# Nanobody edits against an Asgard GRAM domain-containing protein

A leucine followed by a lysine, on one strand of the target, lay beneath CDR3 of the starting nanobody (VHH). The target was a GRAM domain-containing protein from the Asgard group, possibly a single domain of it. Every structure and outcome here was computed, and nothing was measured.

Target sequence: MVKKVFQKRISEIRDKFKGKNIIISLNSANFFGQDSYKSRQIRGNGVLVLTQEELYFEMWHPKKVLKIPTTTILKVEITKSFLRKSVFRKLLKVMFQNENGEEEAAAWWVSSLDKWIEELEKVKQ

Starting nanobody: EVQLVESGGGLVQAGGSLRLSCAASGFTLSSDATTWYRQAPGKEREWVAAIKSDGFTMYADSVKGRFTISRDNSKNTVYLQMNSLKPEDTAVYYCNVLLEDSSGLRRPYWGQGTQVTVSS

Predicted structure:
Amino acid sequence: MVKKVFQKRISEIRDKFKGKNIIISLNSANFFGQDSYKSRQIRGNGVLVLTQEELYFEMWHPKKVLKIPTTTILKVEITKSFLRKSVFRKLLKVMFQNENGEEEAAAWWVSSLDKWIEELEKVKQ
Amino acid sequence: EVQLVESGGGLVQAGGSLRLSCAASGFTLSSDATTWYRQAPGKEREWVAAIKSDGFTMYADSVKGRFTISRDNSKNTVYLQMNSLKPEDTAVYYCNVLLEDSSGLRRPYWGQGTQVTVSS
């Protein structure tokens, strides 16, 4: 269940996609981190949205945005470990070329994981 | 052998236009997305525009409305038409493709780049 205190933030984030063709989204994706942050990881819940153009993630708080153009996705996989830590749940891991063209990965805990994998595989072509 | 060769760069006055080309050999461009990046002196490389295998196009906000990416499949070439050029567009422009290997991992391939210089 999404916390009531963040419902306004969720609405603000989703409003950015009004009129756009959303393929799949989740208001409460748990961001597990990304490689480039190393020891300065910021974790938290946020809105995860997939369109034909991008995989977009924005945290409820603090405001943190990760935009991954679908053309930069290198690999999509399920993993039980990220940043050398084991987890007891399956994570969505996306490997991509970052803004500088360098290899990077990010991971989330999401509901409907198999559907996320399926849709991401379709758009990365 | 996979190869990408950029051309069409040069010196141009602000407000002018250039068309960049990215010619591919060793693979078919229309099978995968092709992306333009640029790198200005002293700055990090920057994603600029992309065209997907199905022809869907995408642009960075800084170039939207001024740049147009296109593909000519008969020439195995991707173009970047750059209009209304500004001094801040000065950079080396690189084309990039991600080609899937036998393990399902996409591997990046880069051209050597072409210099664009926009004078005020």

Residues are numbered sequentially along each chain, without an antibody numbering scheme. Each mutant was made from the best design so far and compared with it.

## CDR3 and CDR2 at the outset

For the R106S mutant, binding to the target probably deteriorated. In CDR3, R106 had rested against the target's L74 and K124, paired its backbone with that of L74, and hydrogen-bonded to the K124 backbone. With serine, the nanobody adopted another pose, in which S106 made a backbone hydrogen bond with the target's S25. The long arginine side chain may have helped hold the original arrangement, and it stayed.

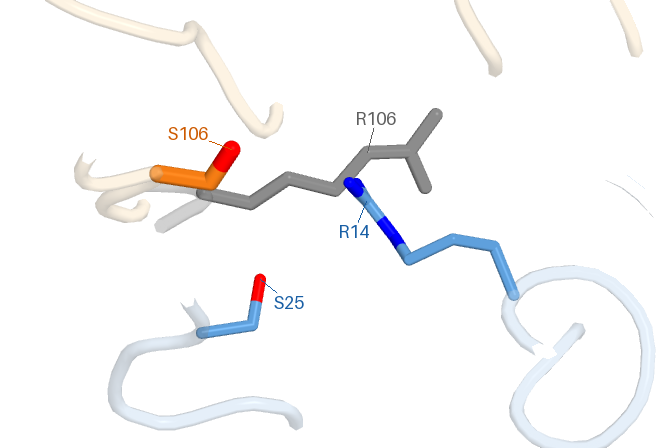
R106S near target R14 and S25, with the old binder laid onto the new pose; in close-ups the old side chain is gray, the new one orange and target residues blue. Dashes in these pictures mark polar contacts in a single prediction; the text counts only contacts that most of the models share.

F56Y was a predicted gain for binding. F56, in CDR2, had lain against the target's loop residues Q52 and E53. Tyrosine kept that packing and added a hydrogen bond to E53, whose carboxylate is a natural partner for a hydroxyl. This plausibly outweighed the loss of a hydrogen bond from the binder's S53 to the backbone of target Q125. The edit was carried forward.

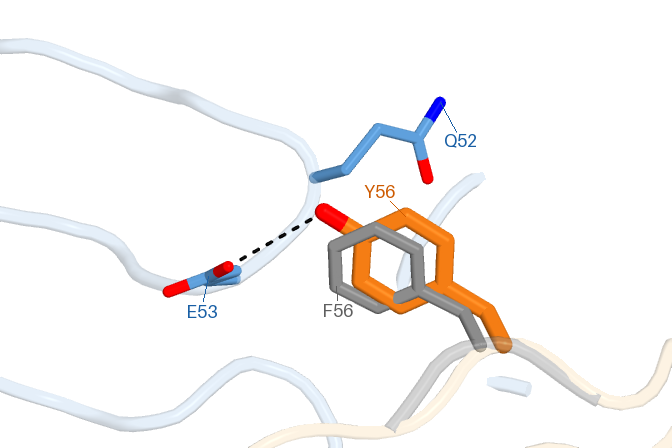
F56Y beside target Q52 and E53.

## CDR3 along the target's strands

When it came to L105Y, predicted binding got better. The CDR3 leucine had touched only the target's K75, whereas tyrosine spread across L74, K75, M95 and E103 and hydrogen-bonded to E103. A broad ring likely suited this patch, where leucine, methionine and the carbon stems of the charged residues offer nonpolar surface. Y105 joined Y56 in the best design so far.

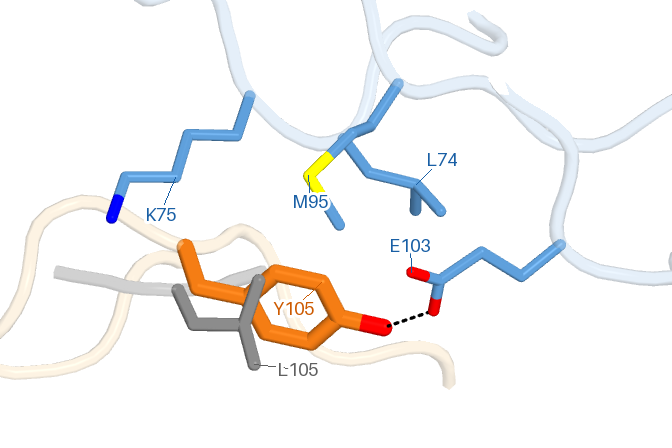
L105Y with target L74, K75, M95 and E103.

For the Y105V mutant, binding probably weakened. Valine reached only the target's K75, giving up L74, M95 and E103, and the binder's framework W47 also lost contact with target P69. Valine is hydrophobic but was apparently too short to cover the patch, so tyrosine remained.

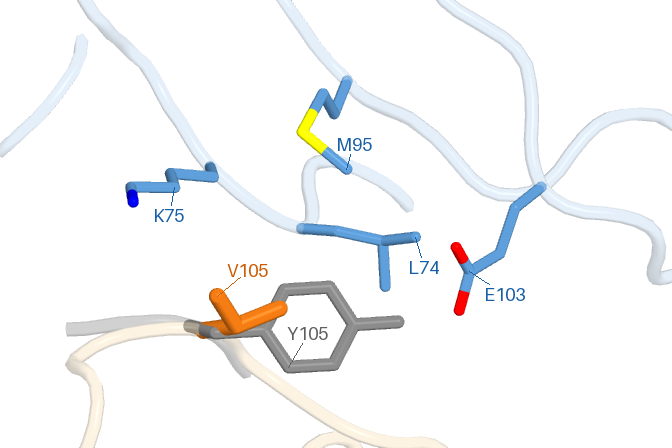
Y105V with target L74, K75, M95 and E103.

L98F looked like a non-event for predicted binding. L98, near the base of CDR3, had been touching the target's T72 and L74, and phenylalanine exchanged T72 for Q97. Elsewhere, the binder's Y37 and N96 gained hydrogen bonds to target Q97, and R106 gained one to the backbone of target T71. These additions brought no clear benefit, and the edit was dropped.

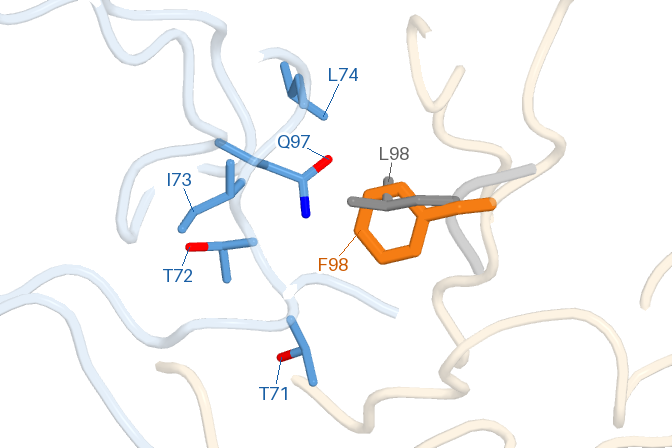
L98F among target T71, T72, I73, L74 and Q97.

With Y105F, modelled binding stayed about where it was. Phenylalanine covered the same target residues, L74, K75, M95 and E103, but could not hydrogen-bond to E103. Because this edit removed only the hydroxyl, it suggested that the ring supplied most of the benefit at this position. Y105 was retained.

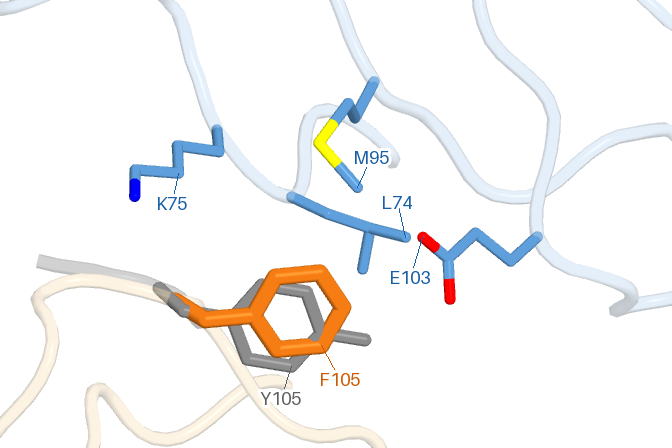
Y105F with target L74, K75, M95 and E103.

For the S103R mutant, binding probably deteriorated. Serine and arginine alike only grazed the target's K75 from this CDR3 position, so the contacts did not explain the result. An extra positive charge near a lysine may have been unfavorable, but that is a guess. Serine stayed.

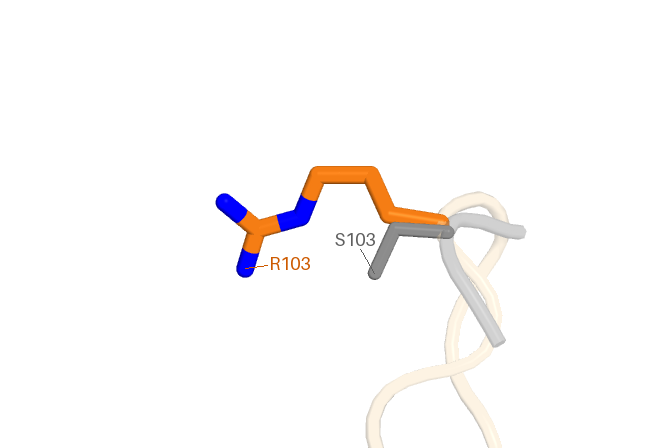
S103R, with no target residue close enough to be drawn.

Y105R was a loss for predicted binding. Arginine formed a salt bridge with the target's E103 but gave up the packing that tyrosine had made across L74, K75, M95 and E103. Read alongside the leucine, valine and phenylalanine results, this implied that covering the patch mattered more than pairing with its acidic residue. The edit was discarded.

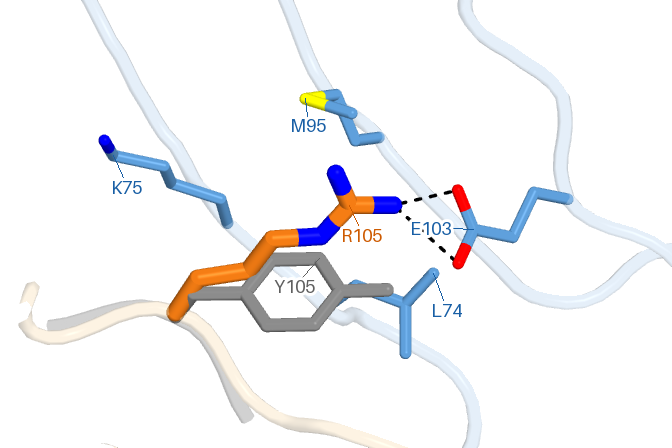
Y105R with target L74, K75, M95 and E103.

As for N96T, predicted binding hardly moved. N96, at the foot of CDR3, had only brushed the target's Q97, and threonine made no lasting contact with the target. There seemed to have been little to lose in this design, and asparagine was kept.

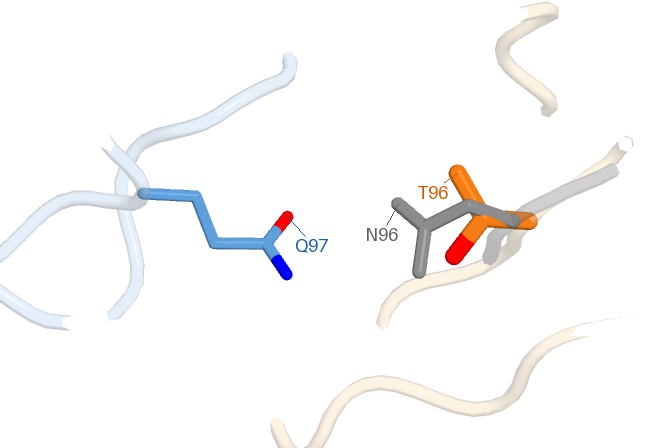
N96T near target Q97.

For the G104Q mutant, binding probably persisted unchanged. The CDR3 glycine had skimmed the target's L74, K75 and K124, and glutamine added only a faint contact with E121. The binder's S103 also gained a backbone hydrogen bond to target K75. The position appeared to have room for a side chain without offering it a firm partner, and the edit was not adopted.

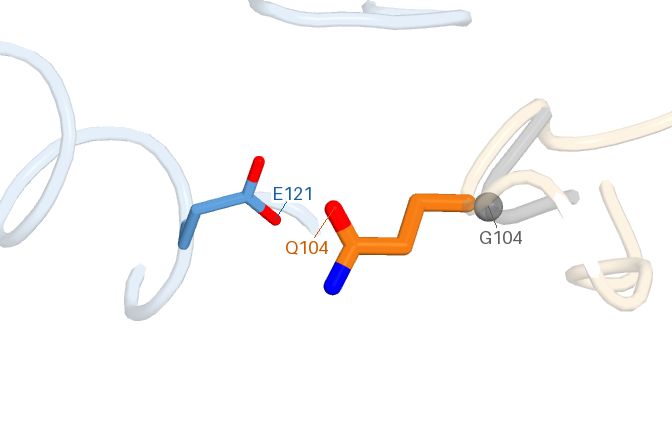
G104Q near target E121.

## The base of CDR3

L98K made no real difference to computed binding. Lysine kept leucine's contacts with the target's T72 and L74, lay against Q97, and hydrogen-bonded to Q97 and the T71 backbone. The backbone hydrogen bond from binder S103 to target K75 appeared again. As with phenylalanine, a richer set of contacts did not translate into an advantage, so leucine stayed.

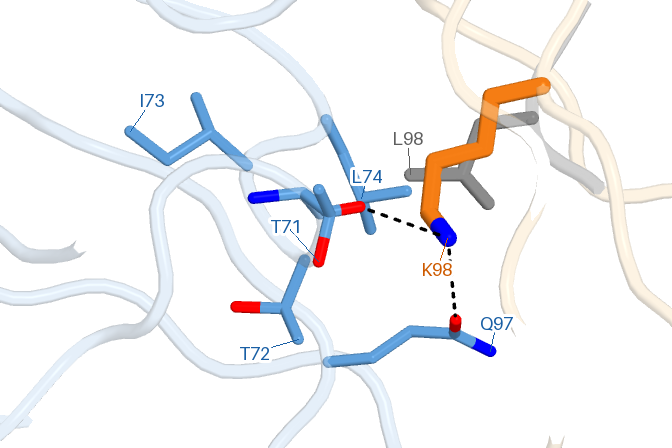
L98K among target T71, T72, I73, L74 and Q97.

When it came to L98P, predicted binding got better. Proline gave up leucine's packing against the target's T72 and L74, and only lightly touched T71 and L74. The gains lay elsewhere: the binder's Y37 met target G101, N96 hydrogen-bonded to target Q97, and P108 settled against target E103. Proline restricts the backbone, so it may have shaped CDR3 in a way that seated the surrounding residues better. It was carried forward with Y56 and Y105.

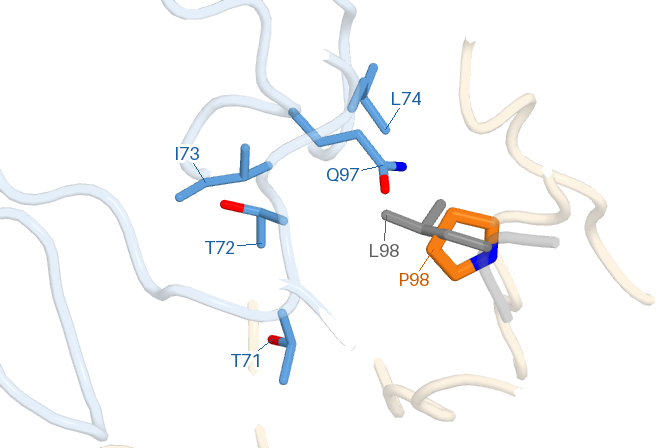
L98P among target T71, T72, I73, L74 and Q97.

For the P98T mutant, binding probably deteriorated sharply. Threonine pressed more firmly against the target's L74 than proline had, yet hydrogen bonds disappeared across the interface. The binder's S53 lost its backbone pairing with target Q125, N96 lost its bond to target Q97, and R106 lost its bond to the backbone of target I73. This fitted the idea that position 98 acted through loop shape more than direct contact. Proline remained.

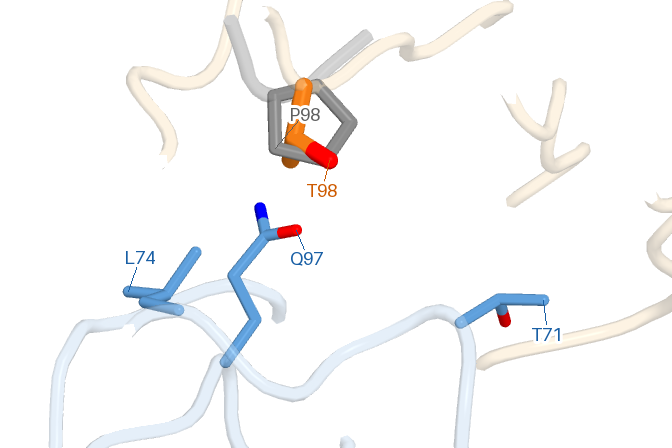
P98T near target T71, L74 and Q97.

## CDR2 and CDR3 around the target's C terminus

K52Y was a large predicted loss for binding. K52, in CDR2, had hydrogen-bonded to the target's Q52 and T70 and to the backbones of Q52 and V123, while resting against T71 and Q125. Tyrosine kept only the T70 bond and the T71 contact. The binder's W47, S53 and Y56 also lost contacts with target P69, Q125 and Q52, respectively, although P98 gained packing against target L74. A flexible lysine can offer its amino group to several oxygens at once, which a rigid ring with a hydroxyl presumably could not match. The edit was rejected.

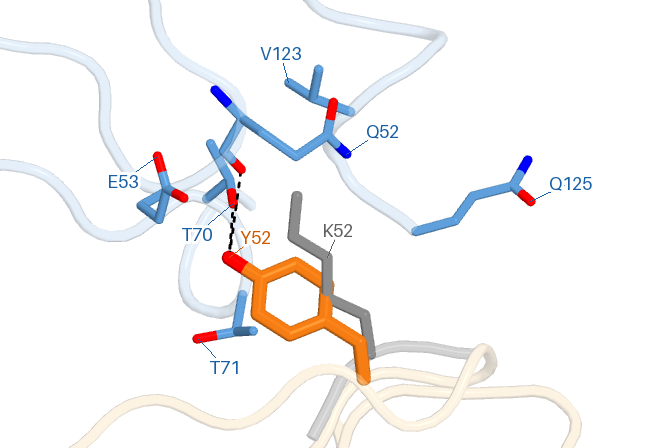
K52Y among target Q52, E53, T70, T71, V123 and Q125.

With R106Y, predicted binding got much worse. The CDR3 arginine had lain against the target's L74 and K124 and hydrogen-bonded to the backbones of I73, L74 and K124. The tyrosine mutant could not be placed reliably on the target, so its contacts could not be interpreted. Together with R106S, this suggested a need for arginine's reach and hydrogen-bond donors, and R106 stayed.

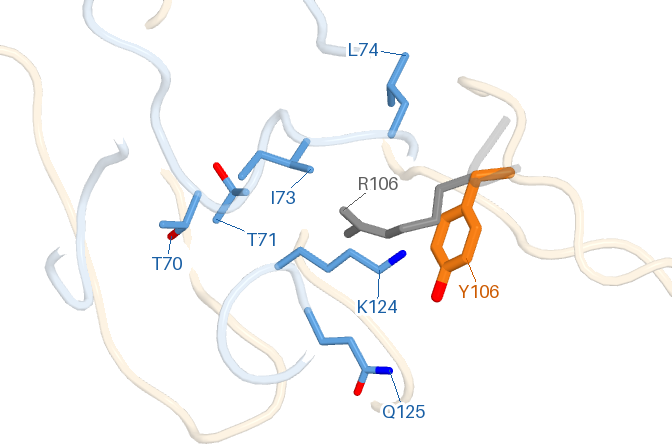
R106Y laid onto the earlier design's pose, with target T70, T71, I73, L74, K124 and Q125.

## The interface as a whole

The best design overall was F56Y+L98P+L105Y. It was predicted to bind far better than the starting nanobody, and its modelled interface was moderately confident.

Final nanobody: EVQLVESGGGLVQAGGSLRLSCAASGFTLSSDATTWYRQAPGKEREWVAAIKSDGYTMYADSVKGRFTISRDNSKNTVYLQMNSLKPEDTAVYYCNVPLEDSSGYRRPYWGQGTQVTVSS

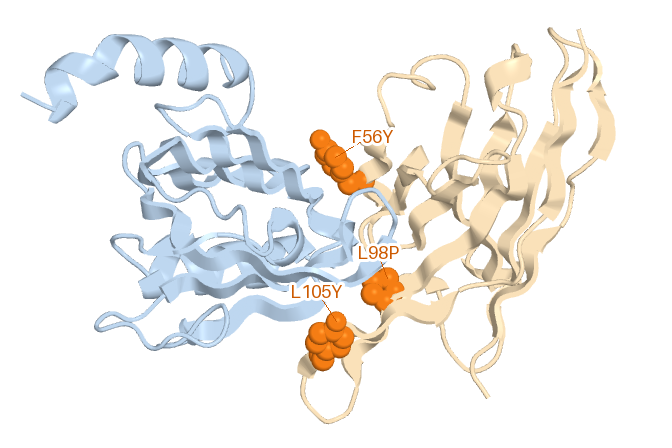
The final complex, with the target pale blue, the binder pale orange and the side chains that differ from the start shown as orange spheres.

The predictions favored lysine at binder position 52 and arginine at 106. Both are long, flexible hydrogen-bond donors, and both reached the target's backbone near its C terminus. They also favored an aromatic ring at 105, either tyrosine or phenylalanine, over the target's L74, K75, M95 and E103. Tyrosine was preferred to phenylalanine at 56, beside target E53, and proline was preferred at 98, probably for loop shape.

Further contacts came from the binder's A33, A50 and M58 around target T71, and from framework residues Y37, E44, R45, W47 and W110 at the target's P69 and the stretch from E99 to G101. None of these was edited, so their preferences remained unknown.

The predictions gave little reason to alter binder positions 96 and 104, or to add contacts through a larger side chain at 98. They argued against valine or arginine at 105, arginine at 103 and serine at 106, and most strongly against threonine at 98 and tyrosine at 52 or 106.